The target is a response regulator from Emticicia, or possibly a single domain of that protein. Its binding site combines a largely hydrophobic helical surface with neighbouring loops and has charged residues around its edge.

Target sequence: MKINNVWIIDDDKILTYVLKRMLASINVFENIEIFQNGKEAFNQLTKVLTERELLPDIILLDLNMPVMDGWQFLDEFERLDLDKKITLYIVSSSIDTQDHEKAANYTVVSDFLVKPIGKKQIEQLVADYTA

The starting design is a 92-residue minibinder: SKVMKEAFKLDNQTEELGLEIKFLRQNAKEMGIPLETLKELMKPIKKLHEEHVKTFEAEEVDEDDLKIMKRVLKELEKEIKKFEEFLKREEQ

Folding the sequences together gives this model.
Amino acid sequence: MKINNVWIIDDDKILTYVLKRMLASINVFENIEIFQNGKEAFNQLTKVLTERELLPDIILLDLNMPVMDGWQFLDEFERLDLDKKITLYIVSSSIDTQDHEKAANYTVVSDFLVKPIGKKQIEQLVADYTA
Amino acid sequence: SKVMKEAFKLDNQTEELGLEIKFLRQNAKEMGIPLETLKELMKPIKKLHEEHVKTFEAEEVDEDDLKIMKRVLKELEKEIKKFEEFLKREEQ
């Protein structure tokens, strides 16, 4: 099965570059895009919807970002009327049970992944998505 | 006030870059990142460092903010050197 488009929404410049390279190396993803904050990603999502372009299949969303954080992005994302299911993962260094409980209140969130995201977590993500 | 706000933004961004490099150095093996991928990061890391230096040099700030900027840039440089040393040890 082919995964066409993955969005990484995270303001870490080096770590997101590494994640993109690791995702590219498994050769399952057609396109991998990076957004440095929730606002940049949401603007692009709105543009994609308006112009009827391809929506992402997977979103990897960090919580702590400038301009628009991950929670703010989730609030806006939930209001969208999408005719395609997007698999959204929260990716955070937080092990705080309150963040996990808050994430569970968002039906659009498929899973909460604790950083660091390495080869093991990427392989599991692909296995879960294709199962 | 505007100049002071821009200096705080630049200090934070430079400090965060250093923290990313440190985190990568400390966790790369556990994450399963290939050594060649880590080596390929040196060019973009040095480019980002140069961009931060140029941005700070373009800002007109008071004496106190300049001390903070110099300290933050020095700490970033230290983390880059530690990352280079880490890569050399991993090659052996």

On the target, Ile14, Leu15, Tyr17, Val18 and Met22 form the helical patch, flanked by Lys13 and Arg21. One adjacent loop carries Asp11 and Asp12, and another carries Pro116 and Gly118. The binder meets this site with its first two helices and the loop between them. All structures and effects on binding described here are computational predictions, not measurements.

## Step 1: position 20

With p.Glu20Ser in the binder's first helix, the modelled interface improves. Glutamate hydrogen-bonds to the backbone of target Lys13, Ile14 and Leu15, but holds a negative charge near target Asp12. Serine gives up those bonds and hydrogen-bonds to Asp12 itself, so relief of repulsion probably outweighs the loss. Binder Glu40 also gains a hydrogen bond to target Tyr17. This variant becomes the current lead.

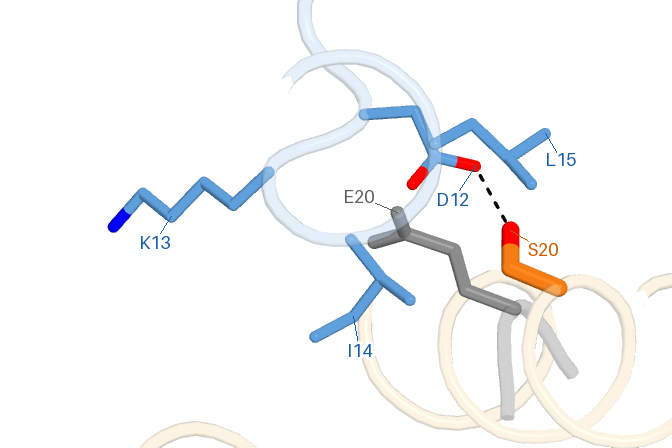
The p.Glu20Ser substitution, with the old side chain in gray, the new one in orange, and target Asp12, Lys13, Ile14 and Leu15 in blue. In every panel, a dashed line is a polar contact in that particular model; some don't hold up in repeat predictions, and the text doesn't count them.

## Step 2: position 44

In the second helix, p.Pro44Glu is predicted to stabilize the complex and is carried forward. Neither residue touches the target consistently. Elsewhere, binder Ser20 and Asn27 settle against target Ile14 and Pro116, respectively, while binder Glu40 loses its bonds to target Tyr17 and Arg21, and binder Leu41 leaves target Val18. These mixed changes offer no clear explanation, though removing a proline may allow a more regular helix.

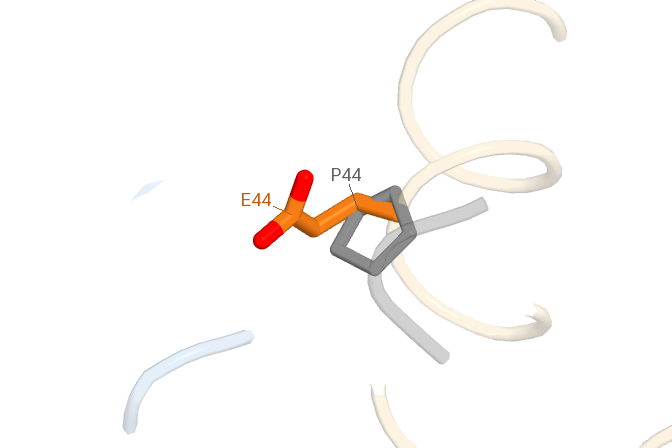
The p.Pro44Glu substitution, with no target residue near enough to be drawn.

## Step 3: position 20

Computed binding goes down with p.Ser20Lys. Lysine trades serine's hydrogen bond for a salt bridge with target Asp12, and binder Asn27 loses contact with target Pro116. The charges are complementary, but a long side chain may fit this spot less well than a short one. Serine stays.

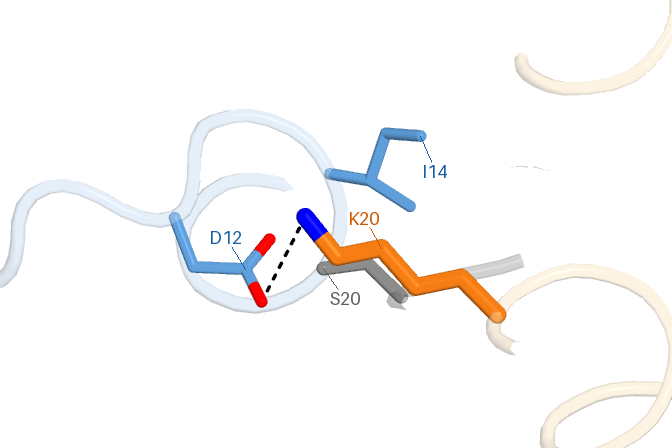
The p.Ser20Lys substitution beside target Asp12 and Ile14.

## Step 4: position 24

The first-helix substitution p.Leu24Phe is predicted to destabilize the complex greatly. Leucine rests on target Leu15 and Val18, and phenylalanine reaches Ile14 as well. Binder Leu41 regains target Val18, but binder Phe23 and Asn27 lose target Leu15 and Pro116, respectively. The larger ring seems to disturb its neighbours' packing, and it is not kept.

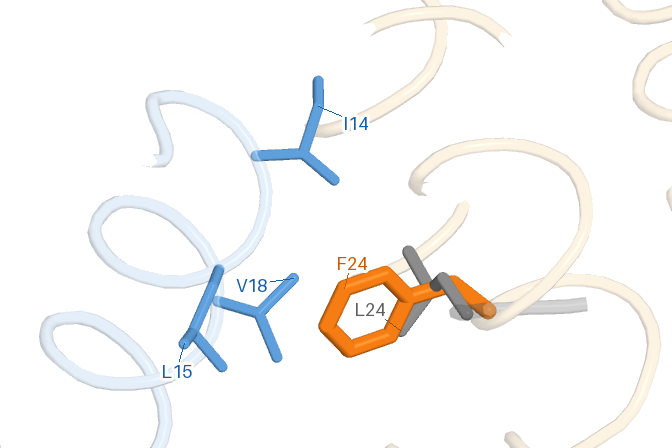
The p.Leu24Phe substitution with target Ile14, Leu15 and Val18.

## Step 5: position 24

With p.Leu24Lys, the modelled interface deteriorates sharply. The binder can no longer be placed reliably, so its new contacts are unknown. A likely cost is burying a charge against target Leu15 and Val18, which cannot compensate for the water it would shed.

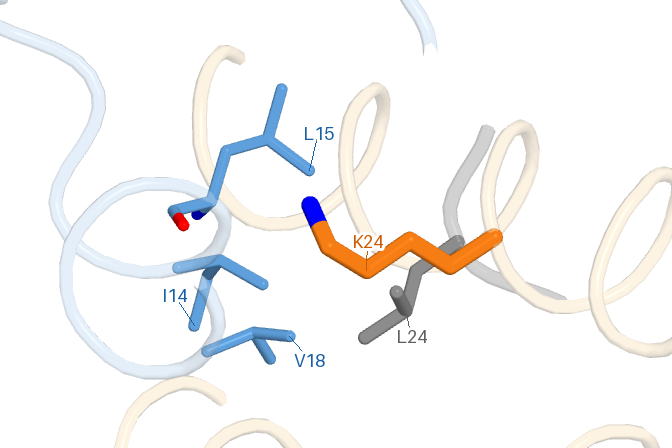
The p.Leu24Lys variant overlaid on the earlier pose, with target Ile14, Leu15 and Val18.

## Step 6: position 37

A binder carrying p.Thr37Ser in its second helix is predicted to bind far more weakly. Threonine lies against target Arg21, whereas the variant has no dependable docking arrangement. Serine keeps the hydroxyl but lacks the methyl group, which suggests that threonine's branched shape matters here.

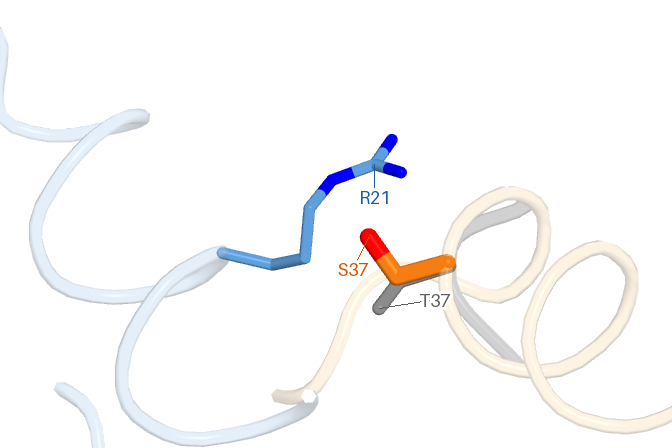
The p.Thr37Ser substitution next to target Arg21.

## Step 7: position 24

The substitution p.Leu24Trp sends computed binding steeply down. Leucine's fit against target Leu15 and Val18 gives way to an uncertain placement. Taken with phenylalanine and lysine, tryptophan suggests that this position needs both nonpolar character and moderate size.

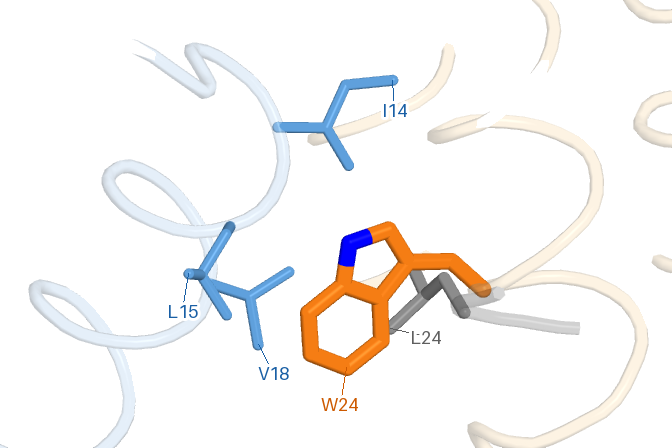
The p.Leu24Trp substitution alongside target Ile14, Leu15 and Val18.

## Step 8: position 41

In the second helix, p.Leu41Tyr is predicted to destabilize the complex severely. Leucine sits against target Ile14 and Tyr17, and a rigid ring with a polar tip may not fit the same space. The variant's model is too uncertain to confirm this, and the current lead keeps leucine.

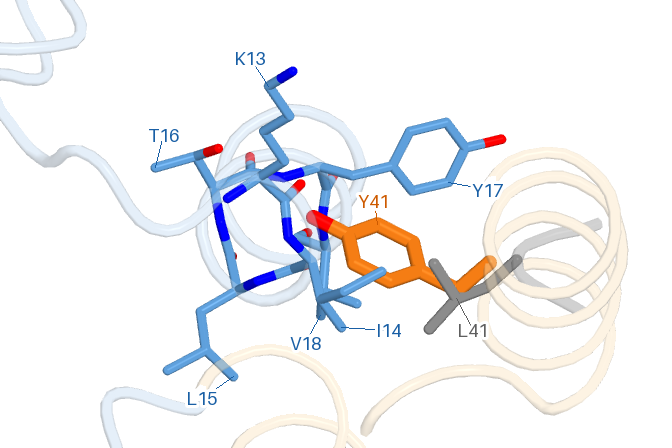
The p.Leu41Tyr variant overlaid on the earlier pose, with target residues including Ile14, Tyr17 and Val18.

## Step 9: positions 17, 23, 37 and 41

When p.Leu17Val, p.Phe23Tyr, p.Thr37Ser and p.Leu41Phe are combined, the modelled interface deteriorates greatly. The original residues cover target Ile14, Leu15, Tyr17, Arg21 and Pro116, and no trustworthy contacts emerge for their replacements. Serine at binder position 37 is very costly on its own, so the result says little about the other substitutions.

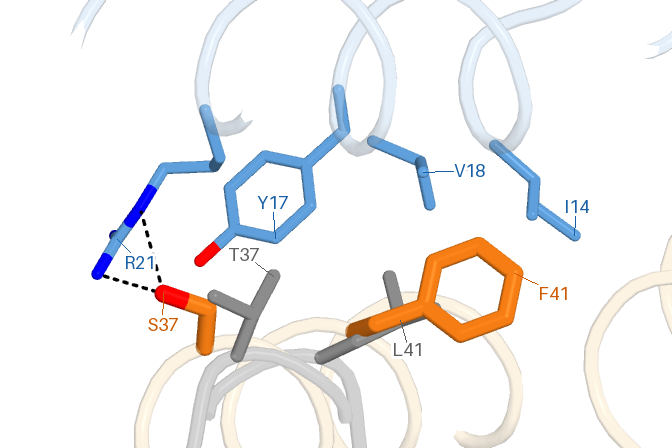
The p.Leu41Phe and p.Thr37Ser substitutions with target Ile14, Tyr17, Val18 and Arg21.

## Step 10: positions 27, 33, 37 and 41

Together, p.Asn27Val, p.Ile33Met, p.Thr37Tyr and p.Leu41Tyr bring computed binding far down. In the current lead, the binder's loop residue Ile33 covers target Val18 and Met22, while the others meet target Pro116, Arg21, Ile14 and Tyr17. The variant's position is unresolved. Binder Tyr41 could be enough to explain the loss, given step 8, but the effects cannot be separated.

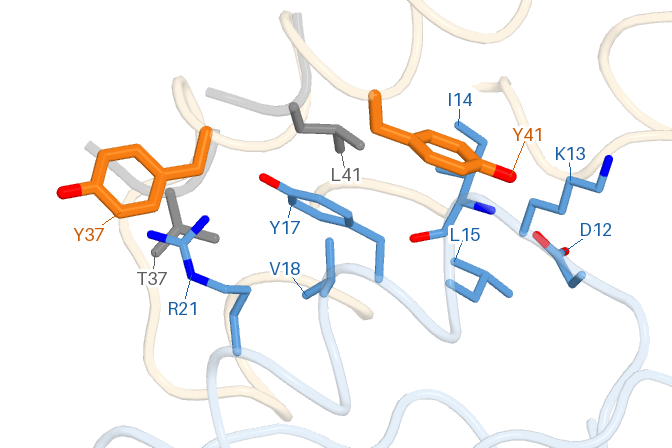
The p.Leu41Tyr and p.Thr37Tyr substitutions overlaid on the earlier pose, with target residues including Ile14, Tyr17 and Arg21.

## Step 11: positions 17, 23, 27 and 41

The variant with p.Leu17Lys, p.Phe23Ala, p.Asn27Ser and p.Leu41Pro is predicted to bind much more weakly. It alters side chains that touch target Ile14, Leu15, Tyr17 and Pro116, and no reliable bound structure results. Lost hydrophobic surface, a charge near target Ile14 and a proline within the binder's second helix could all contribute.

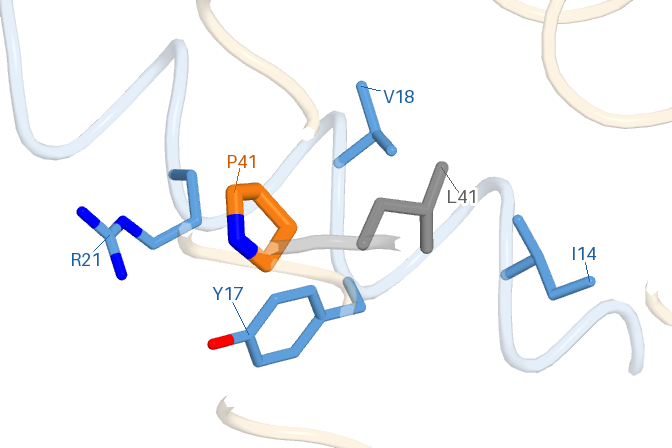
The p.Leu41Pro substitution with target Ile14, Tyr17, Val18 and Arg21.

## Step 12: position 20

With p.Ser20Leu, computed binding drops sharply. Leucine's side chain cannot reproduce serine's hydrogen bond to target Asp12, and where the variant sits is unclear. Serine now outperforms glutamate, lysine and leucine, which points to a preference for a small polar residue. The current lead is still the design from step 2.

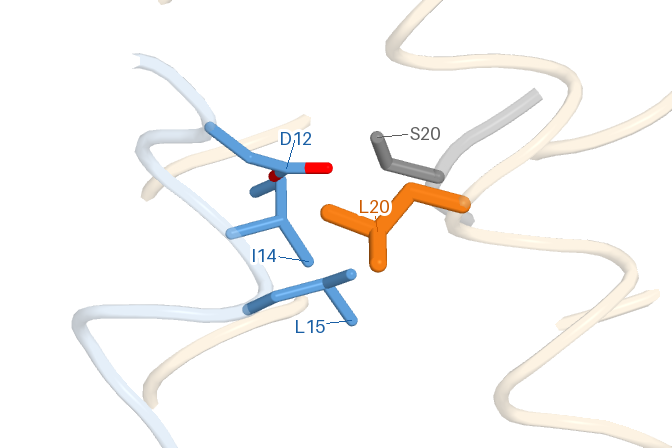
The p.Ser20Leu variant overlaid on the earlier pose, with target Asp12, Ile14 and Leu15.

## Step 13: positions 16, 26, 50 and 59

A design combining p.Glu16Arg, p.Gln26Glu, p.Glu50Asp and p.Glu59Leu is predicted to bind more tightly, and all four substitutions enter the current lead. In the binder's first helix, Glu16 puts a negative charge near target Asp11, whereas arginine forms a salt bridge with it. The other positions have no persistent target contact before or after. Turning repulsion into attraction is a plausible explanation, but no variant isolates that substitution, so the gain belongs to the group.

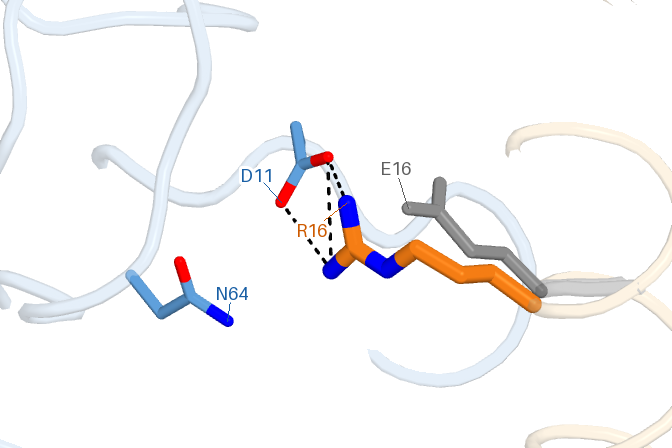
The p.Glu16Arg substitution near target Asp11 and Asn64.

## Step 14: position 37

After p.Thr37Gln, the modelled interface deteriorates markedly, and threonine is retained. Both residues lean on target Arg21, so the contacts do not explain the difference. Since smaller serine and longer glutamine both fare badly, threonine's particular shape may be what suits this position.

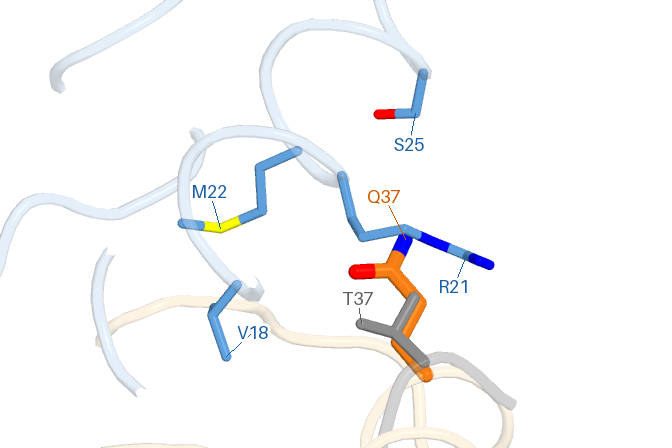
The p.Thr37Gln substitution with target Val18, Arg21, Met22 and Ser25.

## Step 15: position 31

Near the end of the first helix, p.Met31Leu is predicted to destabilize the complex. Methionine lies against target Pro116 and Gly118, and its backbone hydrogen-bonds to that of target Lys119. Leucine instead touches target Arg21 and Met22, with a backbone hydrogen bond to Arg21. These new contacts apparently do not make up for releasing the target loop, and methionine stays.

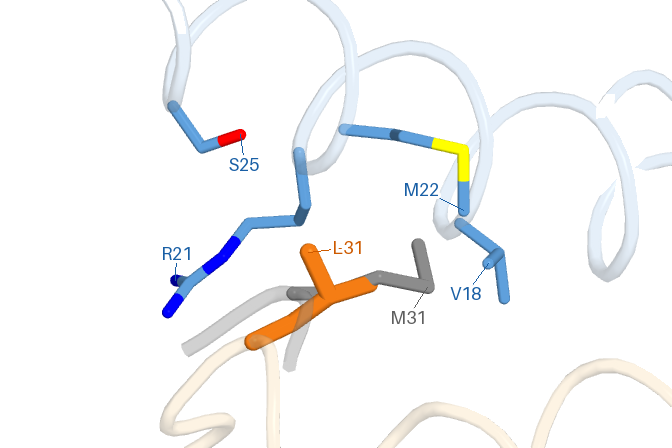
The p.Met31Leu substitution, with the old binder overlaid on the new pose, beside target Val18, Arg21, Met22 and Ser25.

## Step 16: positions 23, 24, 44 and 48

Introducing p.Phe23Met, p.Leu24Arg, p.Glu44Gln and p.Leu48Val makes computed binding fall steeply. In the current lead, binder Phe23 and Leu24 cover target Ile14, Leu15, Val18 and Pro116. Binder Glu44 now touches target Tyr17, and binder Leu48 meets target Lys13 and Ile14. The variant cannot be positioned with confidence. Arginine may suffer as lysine does in step 5, though its share is unknown.

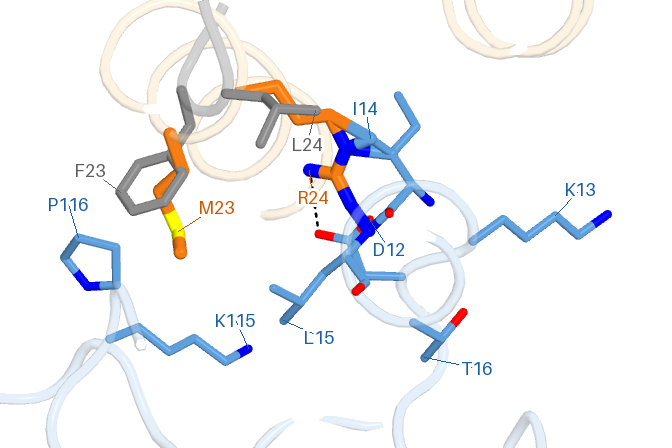
The p.Leu24Arg and p.Phe23Met substitutions with target residues including Ile14, Leu15 and Pro116.

## Step 17: positions 17, 23, 40 and 44

The combination of p.Leu17Tyr, p.Phe23Val, p.Glu40Lys and p.Glu44Asp is predicted to destabilize the complex strongly and is set aside. Binder Tyr17 keeps leucine's contact with target Ile14, while binder Val23 holds target Pro116 but loses Leu15. Where binder Glu40 only grazes the target, lysine brings a positive charge near target Arg21. Binder Asp44 lacks glutamate's contact with target Tyr17, and binder Leu48 loses target Lys13. Sparser packing and charge repulsion may both play a part.

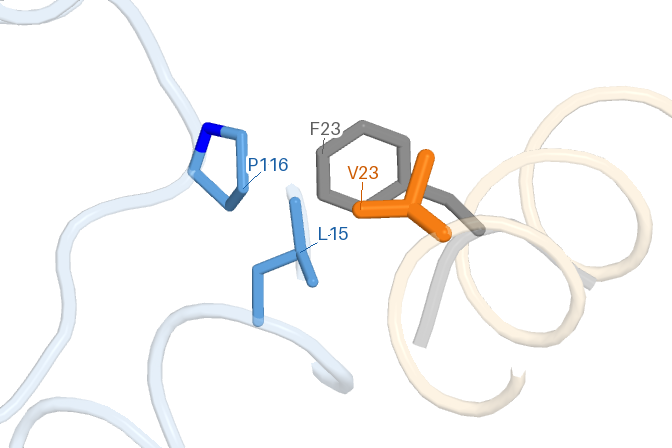
The p.Phe23Val substitution beside target Leu15 and Pro116.

## The final design

The best design is the one from step 13, carrying p.Glu16Arg, p.Glu20Ser, p.Gln26Glu, p.Pro44Glu, p.Glu50Asp and p.Glu59Leu. It is predicted to bind far more tightly than the starting design, and its interface is modelled with confidence.

Final sequence: SKVMKEAFKLDNQTERLGLSIKFLRENAKEMGIPLETLKELMKEIKKLHDEHVKTFEALEVDEDDLKIMKRVLKELEKEIKKFEEFLKREEQ

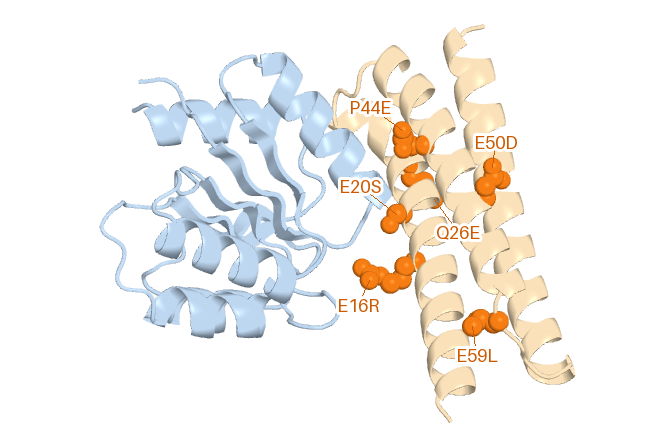
The whole final complex, with the target in pale blue, the binder in pale orange, and side chains that differ from the start as orange spheres.

## What this target wants from a binder

The predictions favor a closely fitted hydrophobic centre. Binder Leu17, Leu24, Leu41, Ile45 and Leu48 surround target Ile14, binder Phe23 spans target Leu15 and Pro116, and binder Ile33 covers target Val18 and Met22. Single substitutions support leucine at binder positions 24 and 41, methionine at 31 against the target's Pro116 loop, and threonine at 37 against target Arg21. Support for the other hydrophobic residues is less direct, resting on contacts or grouped substitutions.

At the target's acidic loop, the predictions favor a small hydrogen-bonding residue, serine, at binder position 20 facing target Asp12. Arginine at binder position 16 complements target Asp11, although it is tested only within a group. At binder position 44, glutamate is preferred to proline.

The changes to avoid in the binder are aromatic or positively charged residues at 24, tyrosine at 41, leucine at 31, serine or glutamine at 37, and larger side chains at 20, even one that offers a salt bridge. Like charges facing target Asp11, Asp12 or Arg21 are probably best avoided too.